A nanobody for PurS, mutation by mutation

A glutamate sits midway along a helix of PurS, with lysines on one side and a histidine and another glutamate on the other. PurS, a phosphoribosylformylglycinamidine synthase subunit, here from Pyrodictiaceae, was the target for a 118-residue nanobody.

Target sequence: MPRHRVLVIVTYKPSARDPEGETLAAELRRLGYTWVQGIRAGKAFIVEVEAETREEAEKLVKEMAHETRLFNPAVHTLLVIPLA

Starting nanobody: QVQLVEYGGGSVQAGGYLRLSCVASGSISDFLRMGWYRQAPGKERELVASITFSGRTNYADSVKGRFTISRDNAKNTVYLQMNSLKPEDTAVYYCAATTFDDDERLYWGQGTQVTVSS

Modelled complex:
């Protein structure tokens, strides 16, 4: 069974507060990086999974994320990217 | 858009069996979760059984051991095998699905009647 690496990124939805991102953006602007318009902070997971294809691996990881509360779809956005 | 069509409803005596089918307009591999809900007259619609892309299942307590949900990707179909049917199982049975792309939207079929007489 081929192994695949899948990147999972969990961030807050645009409508939800992101205090970590807000704080970091404000701090960077104070340091002179005034072109920073905003930052969305989050968590990333690199998941190794056995699957026949990349497409199957992506679907398995998405299912796992939804089923195990890896993220809360009410307040989070999930981005899933298969890696080489 | 997504279309779900139920088949296999009908009338049966208590202790009998039926098998429901749900055929999707697209590949069932595109659904995160598919399942069956039922609604008896005067009652709220309730989950009966569901199955995920990987085959993980969930059942209502009232049907555990009697009903089995399964999927057949070659036939693009999700089945509900209903054994040891009781009059209390009488309801309209609805196929439902959630896609990987929009997990906040639940798609519904039109329903199929199941009637269990004593």
């Amino acid at each position: 069974m081929p192994r695949h690496r899948v990147l999972v990124i969990v961030t807050y939805k645009p409508s939800a507060r992101d205090p970590e991102g807000e704080t970091l953006a404000a701090e960077l602007r104070r340091l002179g990086y005034t072109w920073v318009q905003g930052i969305r902070a989050g968590k990333a997971f690199i998941v190794e999974v056995e699957a026949e294809t990349r497409e199957e691996a992506e679907k398995l990881v998405k299912e796992m994320a939804h089923e195990t509360r890896l993220f809360n779809p009410a307040v989070h956005t999930l981005l899933v990217i298969p890696l080489a | 858009q997504v279309q779900l069509v139920e088949y296999g409803g009908g009338s049966v005596q208590a202790g009998g069996y039926l098998r429901l089918s749900c055929v999707a307009s697209g590949s069932i591999s595109d659904f995160l979760r598919m399942g069956w809900y039922r609604q008896a007259p005067g009652k709220e619609r309730e989950l009966v059984a569901s199955i995920t892309f990987s085959g993980r299942t969930n059942y209502a307590d009232s049907v555990k051991g009697r009903f089995t949900i399964s999927r057949d990707n070659a036939k693009n179909t999700v089945y509900l095998q209903m054994n040891s049917l009781k009059p209390e199982d009488t309801a309209v049975y609805y196929c439902a699905a959630t896609t990987f792309d929009d997990d906040e939207r639940l798609y519904w079929g039109q329903g199929t009647q199941v009637t269990v007489s004593s």

All structures and outcomes below were computed, and none was confirmed by experiment. Numbering runs sequentially along each chain, without an antibody scheme.

That central glutamate is the target's Glu63. In the starting model it met Leu32 of the binder's CDR1 loop and Thr52, Phe53 and Ser54 of CDR2, while CDR3 reached the target's Lys59, Lys62, His66 and Lys13. In each round, a script mutated the best design so far, called the reference.

Round 1. The predicted effect of L32F and R56V on binding was detrimental. Leu32 had packed against the target's Glu63 and His66, while Arg56 in CDR2 only grazed Glu63. The variant had no reliable pose, so the contacts cannot separate a stiffer ring from a lost positive charge as the cause.

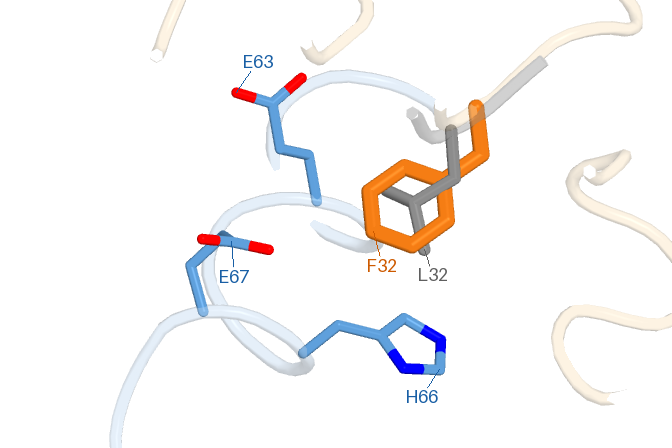
L32F near target Glu63, His66 and Glu67, with the old side chain gray, the new one orange and target residues blue. In every panel, a dashed line is a polar contact in that particular model; the text follows the consensus of the predictions, so the two can differ.

Round 2. Relative to the reference, L32Y and T99S left the predicted association about the same. Tyr32 kept leucine's contacts and also reached the target's Glu67, while position 99 in CDR3 made no steady contact either way. Elsewhere, binder Asp102 gained a hydrogen bond to target Thr77, and Asp103 left target His66 to replace Glu104 as the partner of target Lys13. Gains and losses may have cancelled, and the reference stayed.

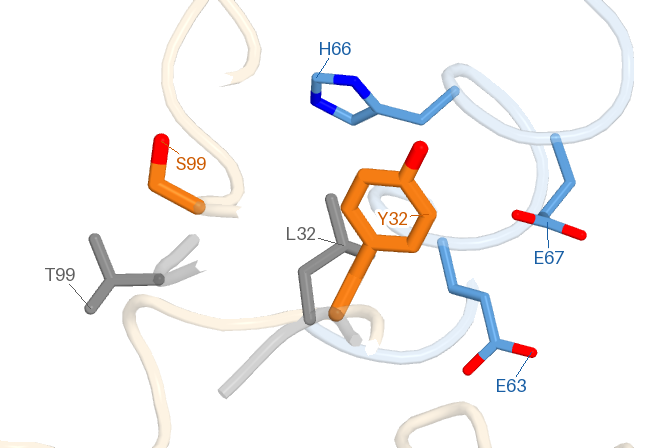
L32Y and T99S, with target Glu63, His66 and Glu67.

Round 3. The predicted affinity conferred by S29D and D103L roughly equalled that of the reference. Position 29 in CDR1 lost its backbone hydrogen bond to the target's Lys59. Leu103 still packed against target His66 but could not make aspartate's hydrogen bond. Neither bond seemed essential here, though the mutations were not kept.

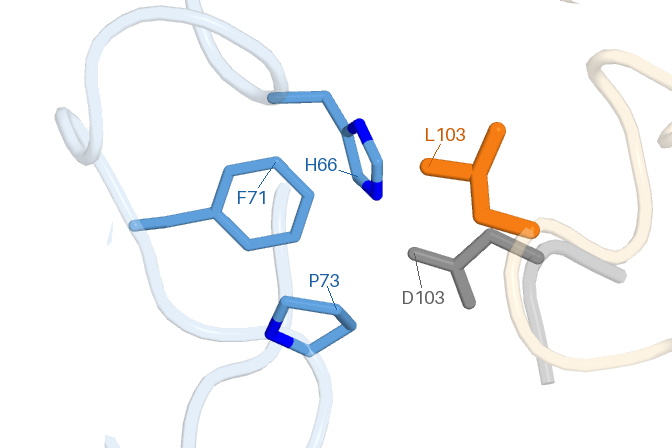
D103L, with target His66, Phe71 and Pro73.

Round 4. With F53Y and S54G, the nanobody likely ranked below the reference as a binder. Phe53 had lain against the target's Glu56, Lys59 and Leu60, and Ser54 had hydrogen-bonded to Glu63 through both backbone and side chain. Glycine removes that hydroxyl and loosens the loop, while tyrosine adds a polar tip to the ring. Either could have mattered, and no dependable pose emerged.

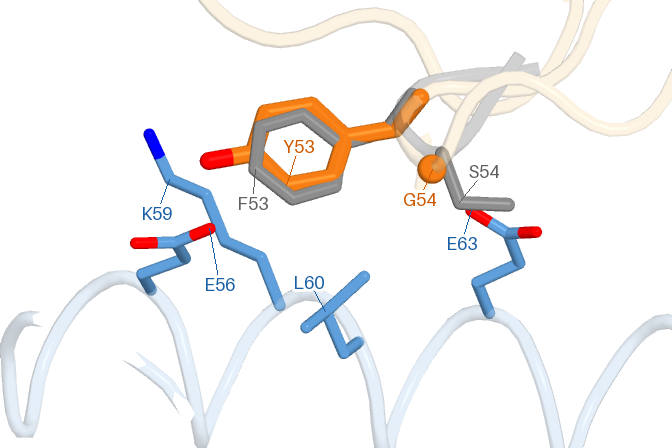
F53Y and S54G, with target Glu56, Lys59, Leu60 and Glu63.

Round 5. For predicted binding, L32R, T52N and F100P were very harmful. They replaced Leu32's packing, Thr52's hydrogen-bonding hydroxyl at target Glu63, and the CDR3 ring that rested on target Lys59 and Lys62. Proline also constrains the backbone, but with the complex left uncertain, no single mutation can be blamed.

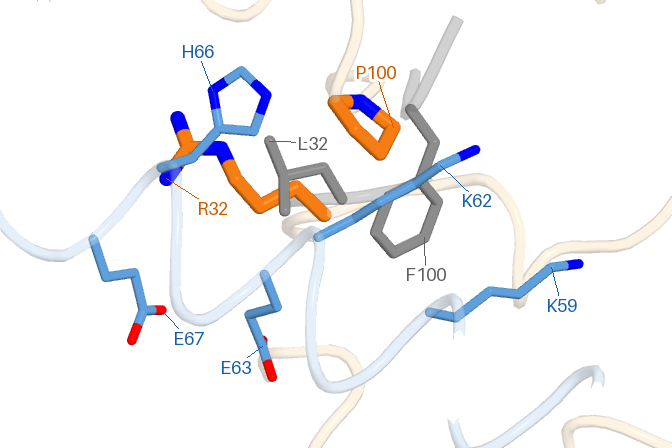
F100P and L32R, with target Lys59, Lys62, Glu63, His66 and Glu67.

Round 6. D30F and F100L gave what was likely a far poorer binder than the reference. Asp30 in CDR1 had formed a salt bridge with the target's Lys59, which phenylalanine cannot do, and Phe100 had packed on the same lysine. Disturbing both partners may explain why the model found no convincing pose.

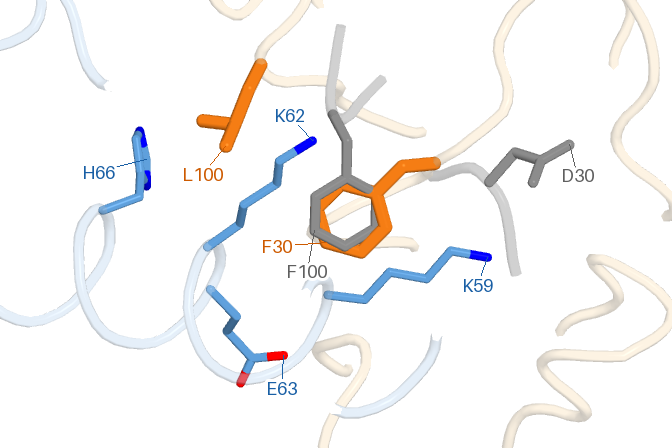
F100L and D30F, with target Lys59, Lys62, Glu63 and His66.

Round 7. The predicted effect of N58K and D102S on binding was favorable. Neither position had made steady contact before. Now Lys58 in CDR2 brushed the target's Glu67, and Ser102 packed against target Phe71 and hydrogen-bonded to the backbone of Leu78, in a strand. A small, neutral hydroxyl plausibly suits that backbone better than a carboxylate. Binder Asp103 and Glu104 also traded partners, with Asp103 taking target Lys13 and Glu104 taking His66. This variant became the reference.

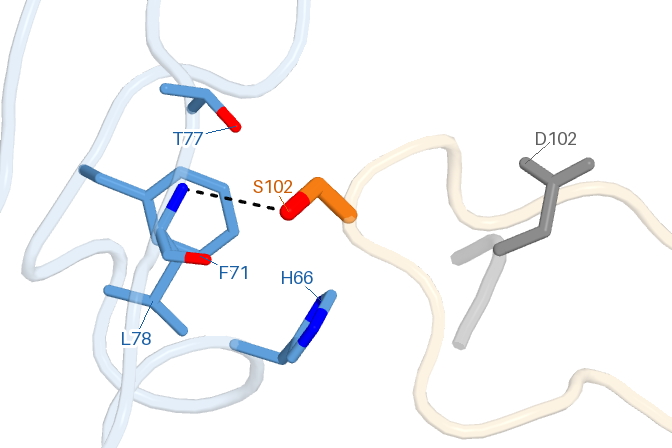
D102S, with the old binder laid onto the new pose, near target His66, Phe71, Thr77 and Leu78.

Round 8. Relative to the new reference, L32Y, T99S and D103S weakened the predicted association. Tyr32 again reached the target's Glu67, position 99 stayed disengaged, and binder Phe100 gained packing on Glu63. However, Ser103 lost the salt bridge to target Lys13, and Ser102 lost its bond to target Leu78. Since the first two mutations were neutral together in round 2, suspicion falls on D103S, although the background differed.

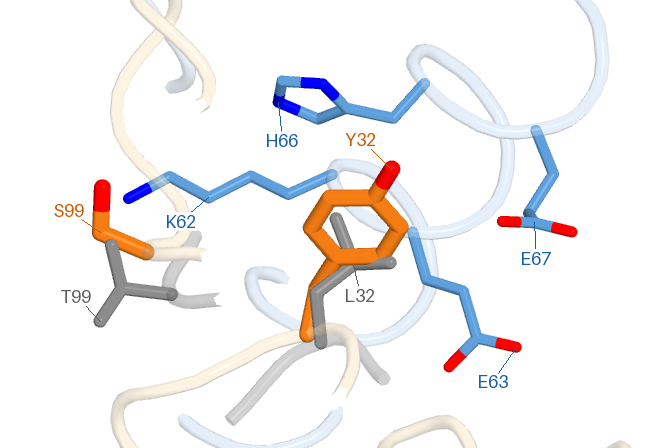
L32Y and T99S, with target Lys62, Glu63, His66 and Glu67.

Round 9. The predicted affinity conferred by L32P, T52I and K58R trailed the reference's by a wide margin. Isoleucine lacks the hydroxyl that Thr52 offered target Glu63, and proline could distort CDR1 where Leu32 met the helix. Arg58 preserved the charge that had been near target Glu67. No trustworthy pose was available to test these ideas.

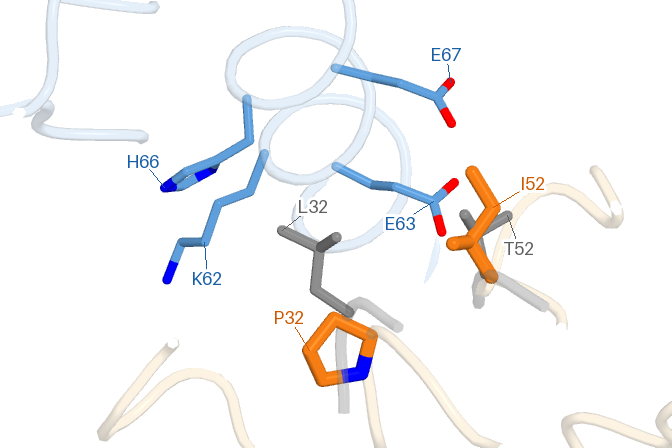
T52I and L32P, with target Lys62, Glu63, His66 and Glu67.

Round 10. With L32Y, T98R and E104G, the nanobody likely ranked above the reference as a binder. Tyr32 spanned the target's Glu63, His66 and Glu67, while binder Arg33 gained packing on Glu67 and Phe100 on Glu63. Position 98 in CDR3 made no steady contact before or after. Gly104 only skimmed target His66, giving up glutamate's hydrogen bond there, its packing on Pro73 and its salt bridge with Arg69. Those losses make the gain hard to explain, though a more flexible CDR3 may have helped. All three mutations were carried forward.

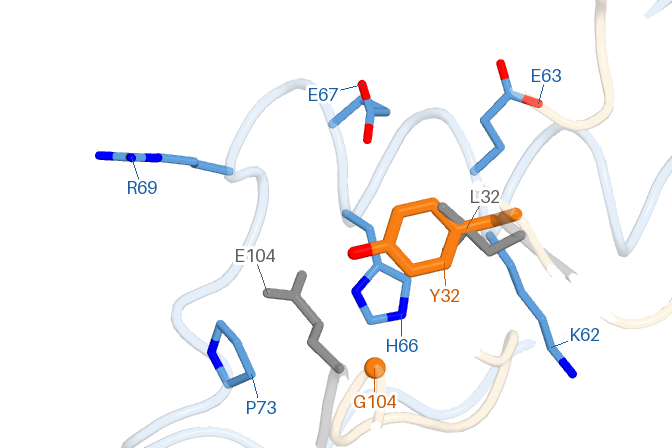
L32Y and E104G, with target Lys62, Glu63, His66, Glu67, Arg69 and Pro73.

Round 11. For predicted binding, Y32L, T99D and S102D were very harmful. Leu32 no longer reached the target's Glu67, and Asp99 lost threonine's light touch on His66. Asp102 merely grazed target Thr77 and Leu78, without serine's hydrogen bond. The added packing by binder Arg33 and Phe100 disappeared, as did a bond from Asp101's backbone to target His66. Extra negative charge in an already acidic CDR3 may have contributed.

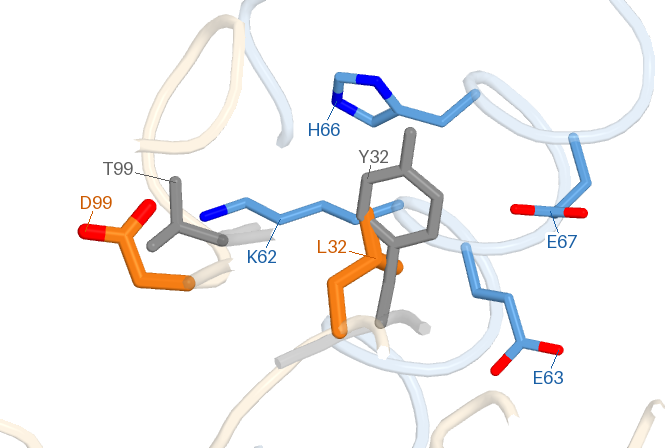
Y32L and T99D, with target Lys62, Glu63, His66 and Glu67.

Round 12. R33S, S54R and D103N made for a much poorer predicted binder than the reference. They removed the charges behind Arg33's salt bridge to target Glu67 and Asp103's to target Lys13, and put a long side chain where serine had bonded to Glu63. The model could not place this variant with confidence.

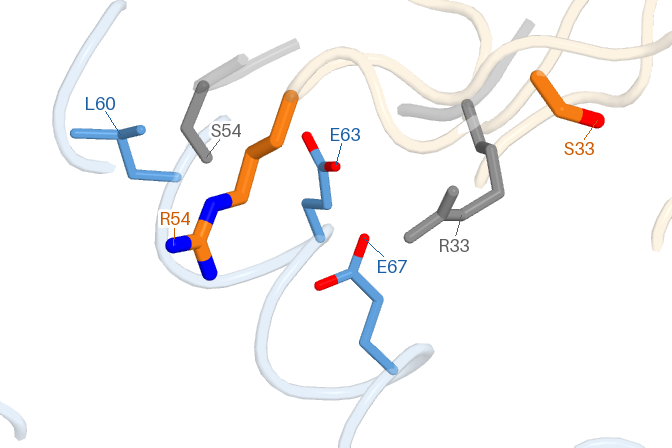
S54R and R33S, with target Leu60, Glu63 and Glu67.

Round 13. The predicted effect of T52S and F100S on binding was favorable. Ser52 kept the hydrogen bond and packing at the target's Glu63 but stopped touching Glu67. Ser100 gave up the ring's contacts with target Lys59 and Glu63, stayed against Lys62, and gained a hydrogen bond from its backbone to His66. Binder Ser29 lost its bond to Lys59. Smaller side chains may have let the loops settle better against the helix, and the pair entered the reference.

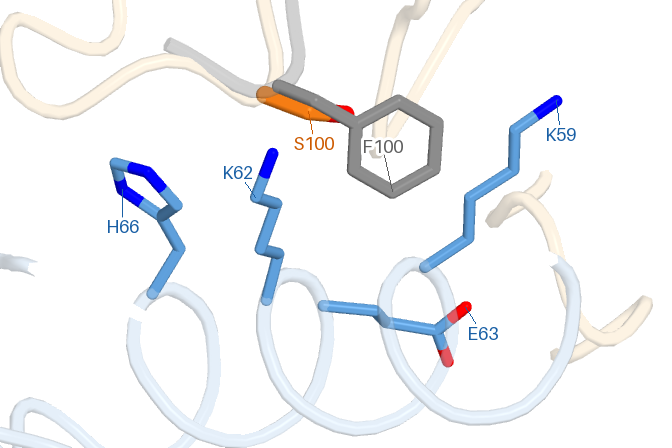
F100S, with target Lys59, Lys62, Glu63 and His66.

Round 14. Relative to that reference, S54W and G104E greatly weakened the predicted association, leaving no reliable pose. Tryptophan replaced Ser54's hydroxyl at target Glu63 with a bulky ring system. Glutamate, returning where glycine had skimmed His66, had been tolerated in earlier references, which makes position 54 the likelier cause.

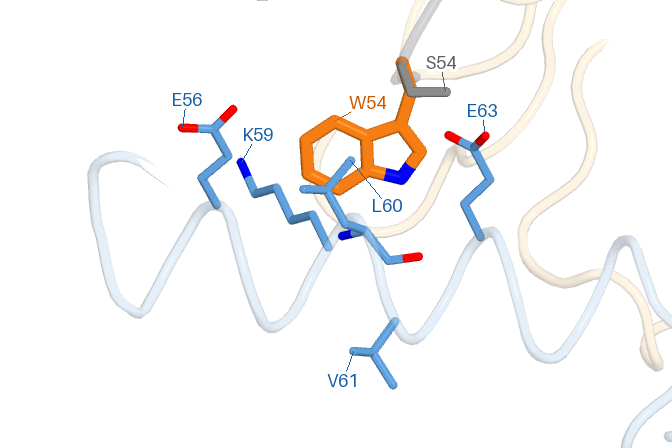
S54W, with the variant laid onto the earlier design's pose, near target Glu56, Lys59, Leu60, Val61 and Glu63.

Round 15. The predicted affinity conferred by Y32F, S54Y and G104M fell far short of the reference's. Phe32 lacked the hydroxyl of the tyrosine lying across the target helix, Tyr54 put a large ring beside target Glu63, and Met104 added bulk near His66. Crowding is plausible, but the pose was too uncertain to show it.

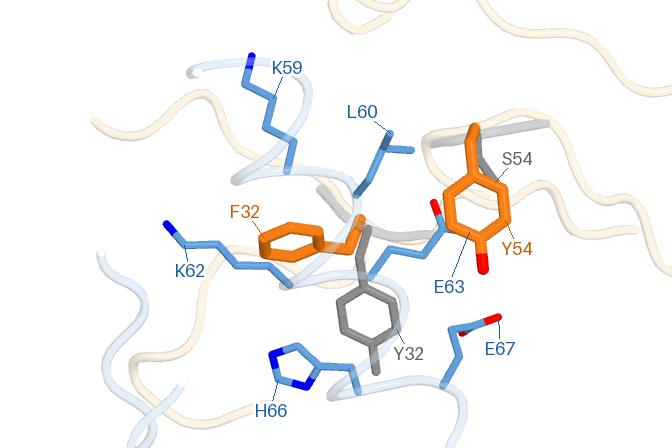
Y32F and S54Y, with the variant laid onto the earlier design's pose, near target Lys59, Glu63, His66 and Glu67.

Round 16. With S52P and S100T, the nanobody likely ranked far below the reference as a binder. Proline removed the hydroxyl bonded to target Glu63 and could reshape CDR2. Threonine added a branch where Ser100 had met target Lys62 and His66. Without a dependable pose, their shares of the loss remain unknown.

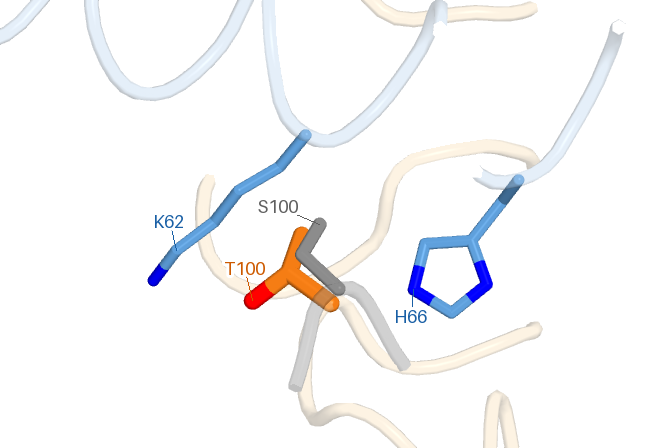
S100T, with target Lys62 and His66.

Round 17. For predicted binding, S52Q, F53W and S54D were very harmful. Both serines that had bonded to target Glu63 were replaced, one by a carboxylate expected to repel it, and the ring against target Glu56, Lys59 and Leu60 grew larger. No convincing pose was found.

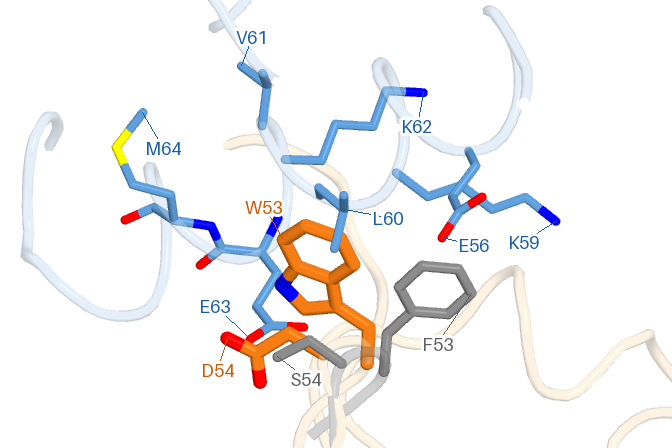
F53W and S54D, with the variant laid onto the earlier design's pose, near target Glu56, Lys59, Leu60 and Glu63.

The best design was the one from round 13, carrying L32Y, T52S, N58K, T98R, F100S, D102S and E104G. It was predicted to bind far better than the starting nanobody, with moderate confidence in the modelled interface.

Final nanobody: QVQLVEYGGGSVQAGGYLRLSCVASGSISDFYRMGWYRQAPGKERELVASISFSGRTKYADSVKGRFTISRDNAKNTVYLQMNSLKPEDTAVYYCAARTSDSDGRLYWGQGTQVTVSS

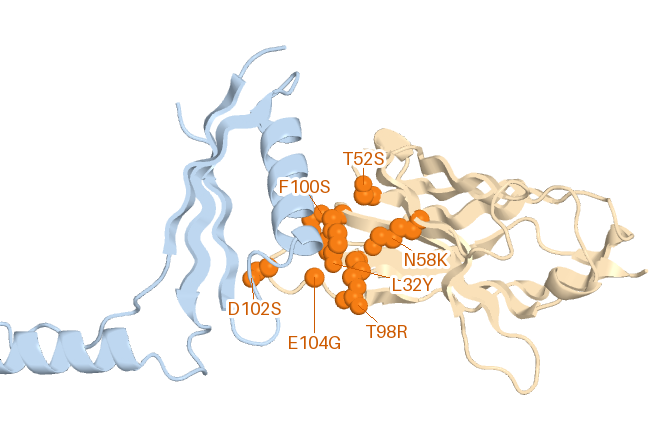
The final complex, with the target pale blue, the binder pale orange and side chains that differ from the start as orange spheres.

Because mutations always came in groups, what this target wants has to be inferred. The predictions favor small hydroxyl side chains at binder positions 52 and 54, both bonded to target Glu63, with Phe53 between them resting on Glu56, Lys59 and Leu60. In CDR1, they favor Tyr32 across target Glu63, His66 and Glu67, flanked by complementary charges: Asp30 for Lys59 and Arg33 for Glu67.

In CDR3, they favor a compact Ser100, with its backbone and that of Asp101 bonded to target His66, along with Ser102 at the target's Leu78 backbone and an acidic residue at 103 for Lys13. Binder Lys58, Arg98 and Gly104 arrived in improved designs but had little direct contact.

The predictions argue against replacing Ser54, especially with something bulky or charged, against losing the hydroxyl at 52, and against proline at 32, 52 or 100. They also discourage adding acids to CDR3 or removing the final design's salt bridges to target Lys59, Glu67 and Lys13.